The target is a DUF4920 domain-containing protein from Pseudoalteromonadaceae.

Target sequence: MGNCFKLSLIIGCSLIFTSHVYSKEINGGADMSKLTSISTILTKPENYYKNPTTITGTVVKVCQKRGCWMQLATDKSYDTLTIKVPDGEMVFPMTAMGKTVYATGTLKAIEMTLEQTNIRLERQDKPTVEKPMTFYRFSPTGVTIVD

Starting nanobody, numbered sequentially along the chain: EVQLVESGGGLVQPGGSLRLSCAASGRTSSLGAMAWFRQAPGQEREFVAGIILKNNATLYADSVRGRFTNSRDNSKNTLYLQMNSLRAEDTAVYYCAAKRKGRNPDDFLPDSMDYWGQGTLVTVSS

This is the structural model for those sequences.
Amino acid sequence: MGNCFKLSLIIGCSLIFTSHVYSKEINGGADMSKLTSISTILTKPENYYKNPTTITGTVVKVCQKRGCWMQLATDKSYDTLTIKVPDGEMVFPMTAMGKTVYATGTLKAIEMTLEQTNIRLERQDKPTVEKPMTFYRFSPTGVTIVD
Amino acid sequence: EVQLVESGGGLVQPGGSLRLSCAASGRTSSLGAMAWFRQAPGQEREFVAGIILKNNATLYADSVRGRFTNSRDNSKNTLYLQMNSLRAEDTAVYYCAAKRKGRNPDDFLPDSMDYWGQGTLVTVSS
Repeated sequence: MGNCFKLSLIIGCSLIFTSHVYSKEINGGADMSKLTSISTILTKPENYYKNPTTITGTVVKVCQKRGCWMQLATDKSYDTLTIKVPDGEMVFPMTAMGKTVYATGTLKAIEMTLEQTNIRLERQDKPTVEKPMTFYRFSPTGVTIVD
Repeated sequence: EVQLVESGGGLVQPGGSLRLSCAASGRTSSLGAMAWFRQAPGQEREFVAGIILKNNATLYADSVRGRFTNSRDNSKNTLYLQMNSLRAEDTAVYYCAAKRKGRNPDDFLPDSMDYWGQGTLVTVSS
């Protein structure tokens, strides 16, 4: 009787081992069959405005207040890409900081004026330009955060 | 050098199950990730399921999520793919792939895989 009850408690501990969480999925997680490098996407960004793709990167910043965005370090050195949803659609946890993320969604072009372009470039310690630039943001439908 | 050997393929009816195995040998301590890909005739090679070896995190294509489960036996350096609720569209040659440890955030692209097995055929037919 006592040994059977100890074995039952060990079975309970086994459930703890089998329920160990190695990743967090938001909205069903990322579709890994669509994985595409960010450098490939930004070579022809217009192909990804309506066609979902999956990106990956390391989380370098998360919105502290509502968790509606995060910034990923990408395969291009010194560049980040912001993943953003409307408030209340998804909540990105602060525990995502420093973790690898996979996100499925579409690219959004952000058109800026010349003044806005050069303000952004100066904040990045980059030379100013003579024509407006397009910047990009990612609108996810599914996210996987890997511990 | 790492060698990957797949096994467990075969013929199964729709709704059935199969379990694929991938035995890894050689310098397996150098590996950072393993994955299953599949290729149907006339199709490009498609990601199915992946596992990050550091923490056993699993990743899936949406077409197999909820039906296929990736798992690993660390003591045997073996990756498993449990395939349940099989469908005709799951018919393909299934390949095991592995990648060395690295910093590339695109860990599961086919071109990022360093080692490939020879493949095992899965046929789902009524």

All structures and effects here are computed, not measured, with each outcome drawn from a comparison of predicted interfaces.

## Variant 1

As for p.Ile52Leu/p.Asn56Ile/p.Leu59Trp/p.Leu109Ser, the binder is predicted to end up binding far worse than the starting design, which remains the baseline. In CDR2, Ile52 originally rests against target Val146, Asn56 against Tyr22, and Leu59 against Met32, Tyr102 and Thr144. Leu109 in CDR3 meets target Leu35. The variant cannot be placed reliably, but tryptophan may crowd its site while serine gives up a hydrophobic contact.

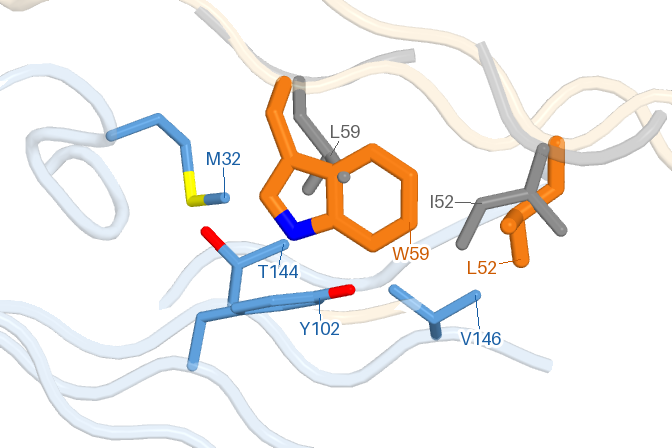
p.Leu59Trp/p.Ile52Leu overlaid on the baseline pose near target Met32, Tyr102, Thr144 and Val146, with old side chains gray, new ones orange and target residues blue. Throughout, dashed lines are the polar contacts of just the one model drawn; a bond that most other predictions lack is treated as absent in the text.

## Variant 2

With p.Asn56Ser/p.Ala57Leu/p.Leu59Gln/p.Leu109Ile, the modelled binder appears to hold the target far less tightly, and its position becomes uncertain. In the baseline, CDR2 Ala57 lies against target Tyr22, where leucine may not fit. Glutamine at 59 would also bring a polar amide to the largely nonpolar patch around target Met32.

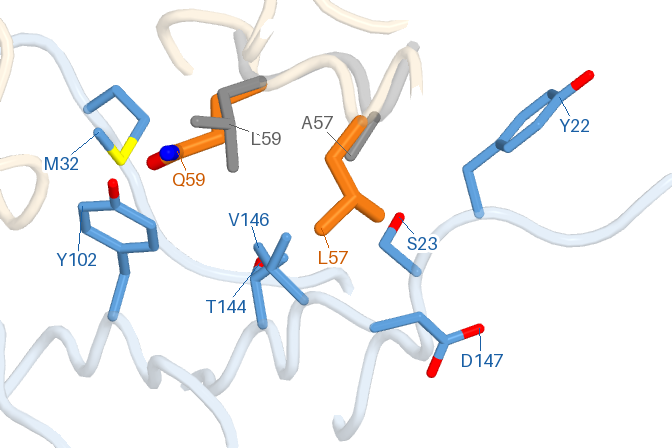
p.Leu59Gln/p.Ala57Leu overlaid on the baseline pose, near target Tyr22, Met32 and Tyr102.

## Variant 3

According to the prediction, the p.Asp106Ile/p.Phe108Lys variant binds far worse than the baseline. Both sites are in CDR3: Asp106 only grazes target Leu35 and Thr56, whereas Phe108 leans on Met32 and Tyr102. No dependable binding mode emerges, plausibly because a charged lysine replaces a ring at a hydrophobic surface.

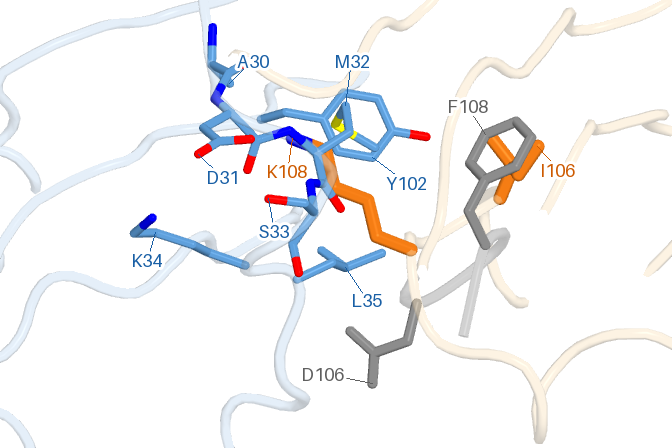
p.Asp106Ile/p.Phe108Lys overlaid on the baseline pose, near target Met32, Leu35 and Tyr102.

## Variant 4

As for p.Ala57Ser/p.Leu59Ser, predicted binding ends up much weaker, with no settled placement. Serine is close to alanine in size but adds a hydroxyl beside target Tyr22. At binder position 59 it is probably too short and polar to cover target Met32, Tyr102 and Thr144 as leucine does.

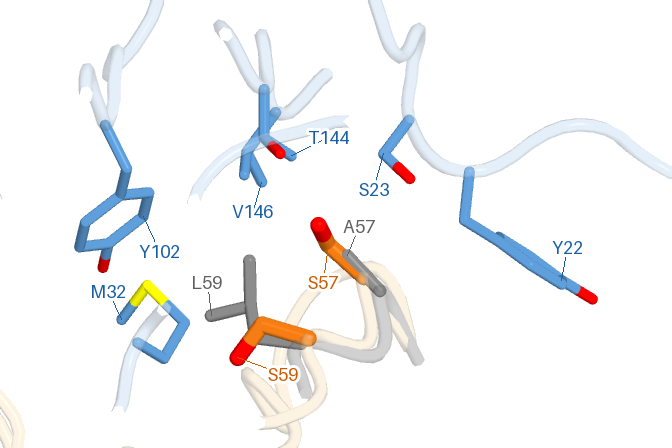
p.Leu59Ser/p.Ala57Ser overlaid on the baseline pose, near target Tyr22, Met32 and Thr144.

## Variant 5

With p.Ala57Gln/p.Asp106Gly, the binder appears far more weakly attached in the prediction, and its orientation is unresolved. Leu59 is intact here, so the loss has another source. Glutamine may overfill the space Ala57 occupies beside target Tyr22, or glycine may loosen CDR3.

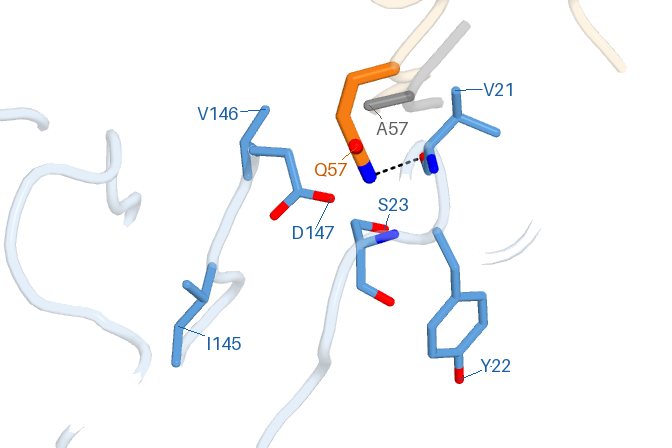
p.Ala57Gln near target Tyr22, Val146 and Asp147.

## Variant 6

According to the prediction, the p.Ile52Glu/p.Asn55Gln variant binds much worse than the baseline and finds no reliable fit. Glutamate puts a charge where Ile52 makes a nonpolar contact with target Val146. Asn55, also in CDR2, hydrogen-bonds to the backbone of target Asp147, and glutamine's extra methylene could misalign that bond.

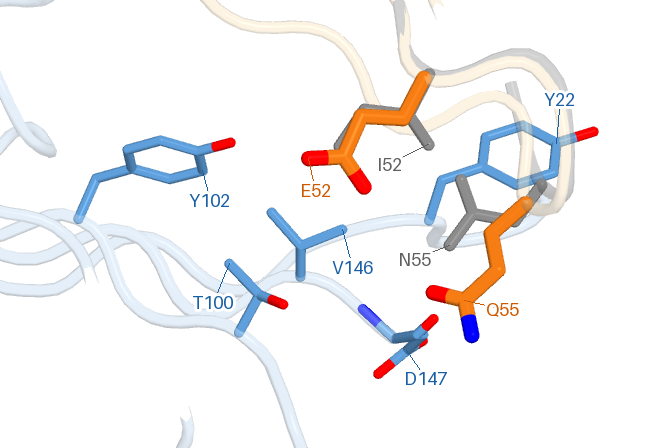
p.Asn55Gln/p.Ile52Glu overlaid on the baseline pose, near target Val146 and Asp147.

## Variant 7

As for p.Asn56Asp/p.Asn104Arg, the binder is expected to end up binding better, and this becomes the baseline. Asp56 loses asparagine's contact with target Tyr22. In CDR3, Asn104 has no consistent partner, while the longer arginine just reaches target Thr74. These small shifts do not explain the gain, though they suggest that Tyr22 contact from position 56 is dispensable.

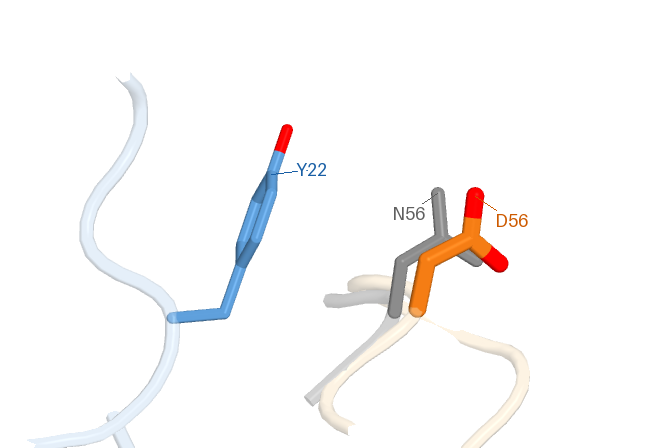
p.Asn56Asp beside target Tyr22.

## Variant 8

With p.Asp56Gly/p.Asp106Phe, the modelled binder appears to grip more tightly, and both mutations carry forward. Gly56 brushes target Tyr22, which Asp56 does not steadily touch. Binder position 106 now hydrogen-bonds through its backbone to target Tyr102, whether it is aspartate or phenylalanine. Removing two negative charges may help near the target's acidic C-terminus, but the contacts offer little explanation.

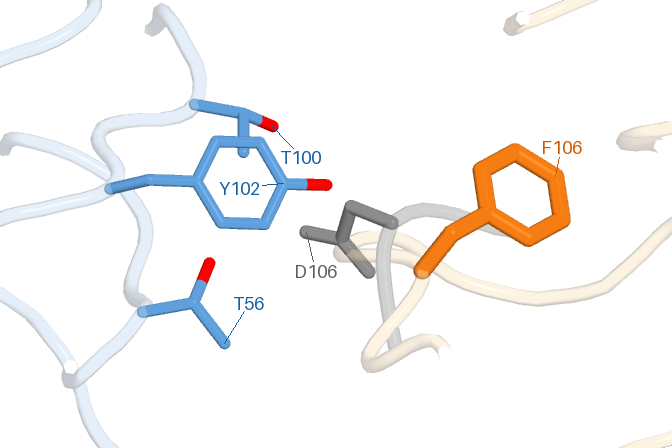
p.Asp106Phe near target Thr56, Thr100 and Tyr102.

## Variant 9

According to the prediction, the p.Lys54Arg/p.Phe108Leu/p.Asp111Glu variant binds better than the baseline and replaces it. In CDR2, Arg54 gains a hydrogen bond to the backbone of target Asp147 that lysine lacks. Leu108 keeps the now light contacts of Phe108 with target Met32, Leu35 and Tyr102, and CDR3 position 111 still has no regular partner.

CDR3 also seems to resettle: Phe106 meets target Thr100 and Leu109 meets Ser37, while binder Pro105 leaves target Thr56 and Thr100. Either this shift or the new bond could contribute.

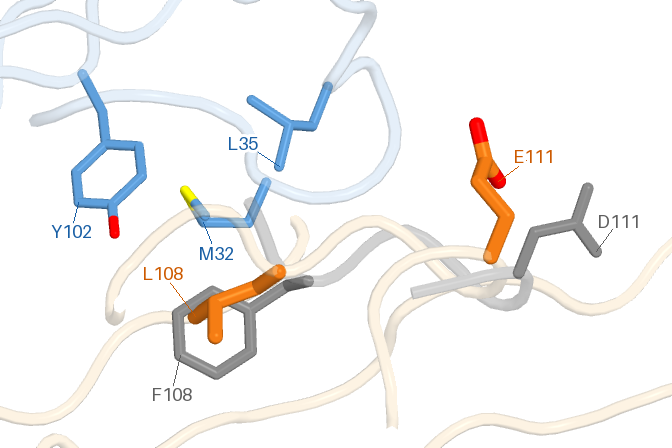
p.Phe108Leu/p.Asp111Glu with target Met32, Leu35 and Tyr102.

## Variant 10

As for p.Ala57Ile/p.Arg104Thr/p.Phe106His/p.Leu108Asp, the computed binding ends up far worse, without a trustworthy placement. Baseline Arg104 hydrogen-bonds to the backbone of target Thr74 and lies along Asp75, probably beyond threonine's reach. Histidine is more polar than the phenylalanine against target Thr100, isoleucine adds bulk beside Tyr22, and aspartate brings charge toward Met32. Any of these could be responsible.

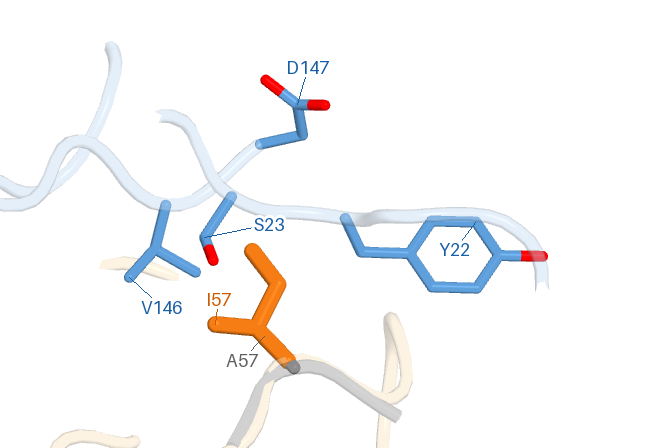
p.Ala57Ile overlaid on the baseline pose, near target Tyr22 and Val146.

## Variant 11

With p.Lys99Glu/p.Gly102Ser/p.Phe106Val/p.Asp107Asn, all in CDR3, the binder appears to bind more tightly in the prediction and becomes the baseline. Binder positions 99 and 102 make no lasting contact before or after. The smaller Val106 only skims target Thr100 and Tyr102, and the backbone hydrogen bond to Tyr102 passes to Asn107, where aspartate had no steady contact.

Further along, Leu108 settles against target Met32, Leu109 reaches Thr56, and Glu111 hydrogen-bonds to Ser37. A better-seated loop may explain the gain, though no single mutation can be credited.

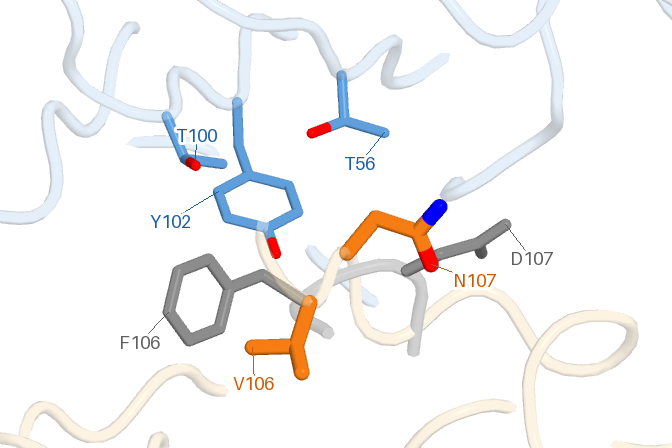
p.Phe106Val/p.Asp107Asn near target Thr56, Thr100 and Tyr102.

## Variant 12

According to the prediction, the p.Ala57Tyr/p.Leu59Arg/p.Asn107Gln/p.Glu111Phe variant binds far worse than the baseline, with no clear binding mode. Tyrosine may crowd target Tyr22, and arginine places a charge at the Met32 patch. Phenylalanine cannot replace the Glu111 hydrogen bond to target Ser37. Glutamine could in principle keep the Asn107 bond, which uses the backbone.

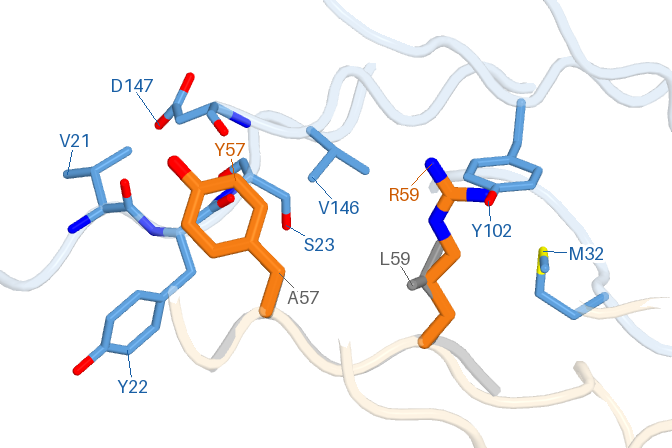
p.Leu59Arg/p.Ala57Tyr overlaid on the baseline pose, near target Tyr22, Met32 and Tyr102.

## Variant 13

As for p.Asn55Gln/p.Gly56Ala/p.Leu59Pro/p.Arg104Thr, the binder is predicted to end up much weaker and cannot be positioned with confidence. Gly56 and Arg104 have only glancing contacts, with target Tyr22 and Ser77 respectively. Likelier causes are a disturbed Asn55 hydrogen bond, or proline, which removes leucine's packing and may distort the backbone where neighboring framework Tyr60 hydrogen-bonds to target Met32.

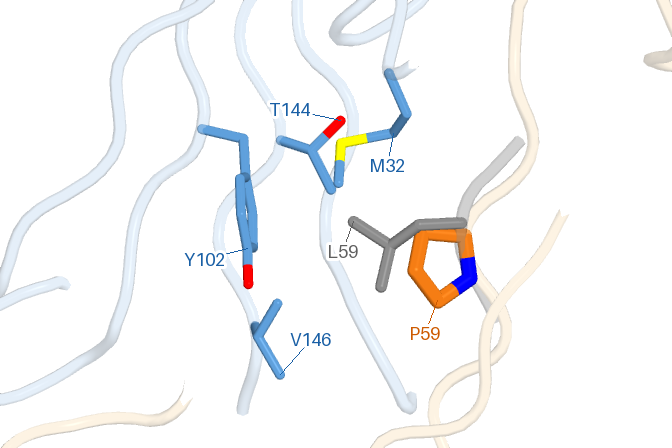
p.Leu59Pro overlaid on the baseline pose, near target Met32, Tyr102 and Thr144.

## Variant 14

With p.Ala57Tyr/p.Leu59Tyr, the modelled binder appears to hold on far less tightly, and its placement is again uncertain. Two aromatic rings replace the compact CDR2 side chains that face target Tyr22 and Met32. Both rings offer nonpolar surface, so the loss suggests that size and shape matter as well as hydrophobicity.

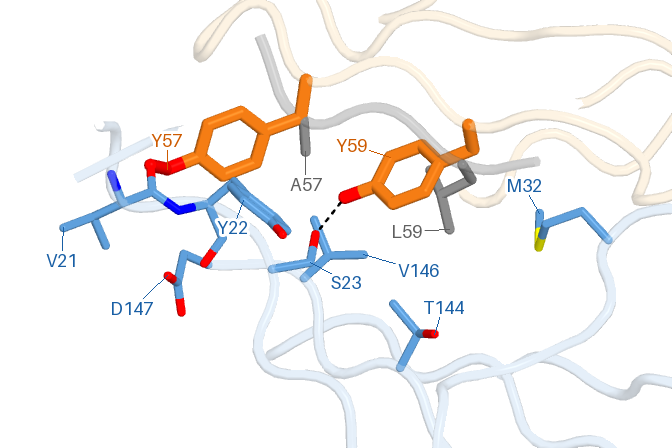
p.Leu59Tyr/p.Ala57Tyr near target Tyr22, Met32 and Thr144.

## Variant 15

According to the prediction, the p.Leu31Ile/p.Ala33Ser/p.Val106Pro/p.Pro110Glu variant binds worse than the baseline. Binder positions 31 and 33 in CDR1 and 110 in CDR3 stay without regular contacts, and Pro106 skims target Thr100 and Tyr102 as valine does. Framework Glu46 loses its contact with target Ser33. The cause is unclear, although adding one proline and removing another could reshape CDR3.

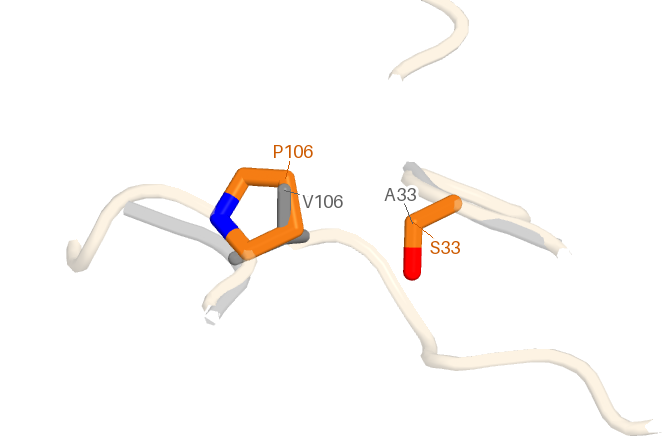
The binder's p.Val106Pro/p.Ala33Ser, with no target residue close enough to be drawn.

## Best design and what the target favors

Variant 11 is the best overall, with a confidently modelled interface and far better predicted binding than the start. It carries p.Lys54Arg/p.Asn56Gly/p.Lys99Glu/p.Gly102Ser/p.Asn104Arg/p.Asp106Val/p.Asp107Asn/p.Phe108Leu/p.Asp111Glu.

Final sequence: EVQLVESGGGLVQPGGSLRLSCAASGRTSSLGAMAWFRQAPGQEREFVAGIILRNGATLYADSVRGRFTNSRDNSKNTLYLQMNSLRAEDTAVYYCAAERKSRRPVNLLPESMDYWGQGTLVTVSS

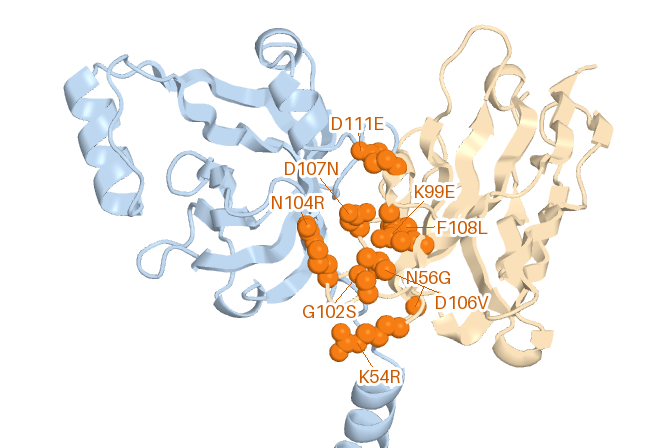
The final complex, with the target pale blue, the binder pale orange and side chains that differ from the start as orange spheres.

The predictions favor hydrophobic cover for target Met32, supplied by binder Phe47, Leu59 and Leu108. Framework residues, never varied here, hold the surrounding stretch: Tyr60 and Asp62 make backbone hydrogen bonds to target Met32 and Asp31, and Arg65 forms a salt bridge with Glu25.

In CDR2, they favor a small Ala57 against target Tyr22, a medium aliphatic Leu59, and the short amide of Asn55 at the Asp147 backbone. In CDR3, they favor an Asn107 backbone bond to target Tyr102, Leu109 across Leu35, Thr36, Ser37 and Thr56, and a hydrogen-bonding Glu111 at Ser37. Binder positions 56 and 106 accept varied side chains.

The predictions argue against charge at binder positions 52 and 108, and against bulkier or more polar residues at 57 and 59. Every variant that alters Ala57 or Leu59 fares far worse, although none of these mutations is tested alone.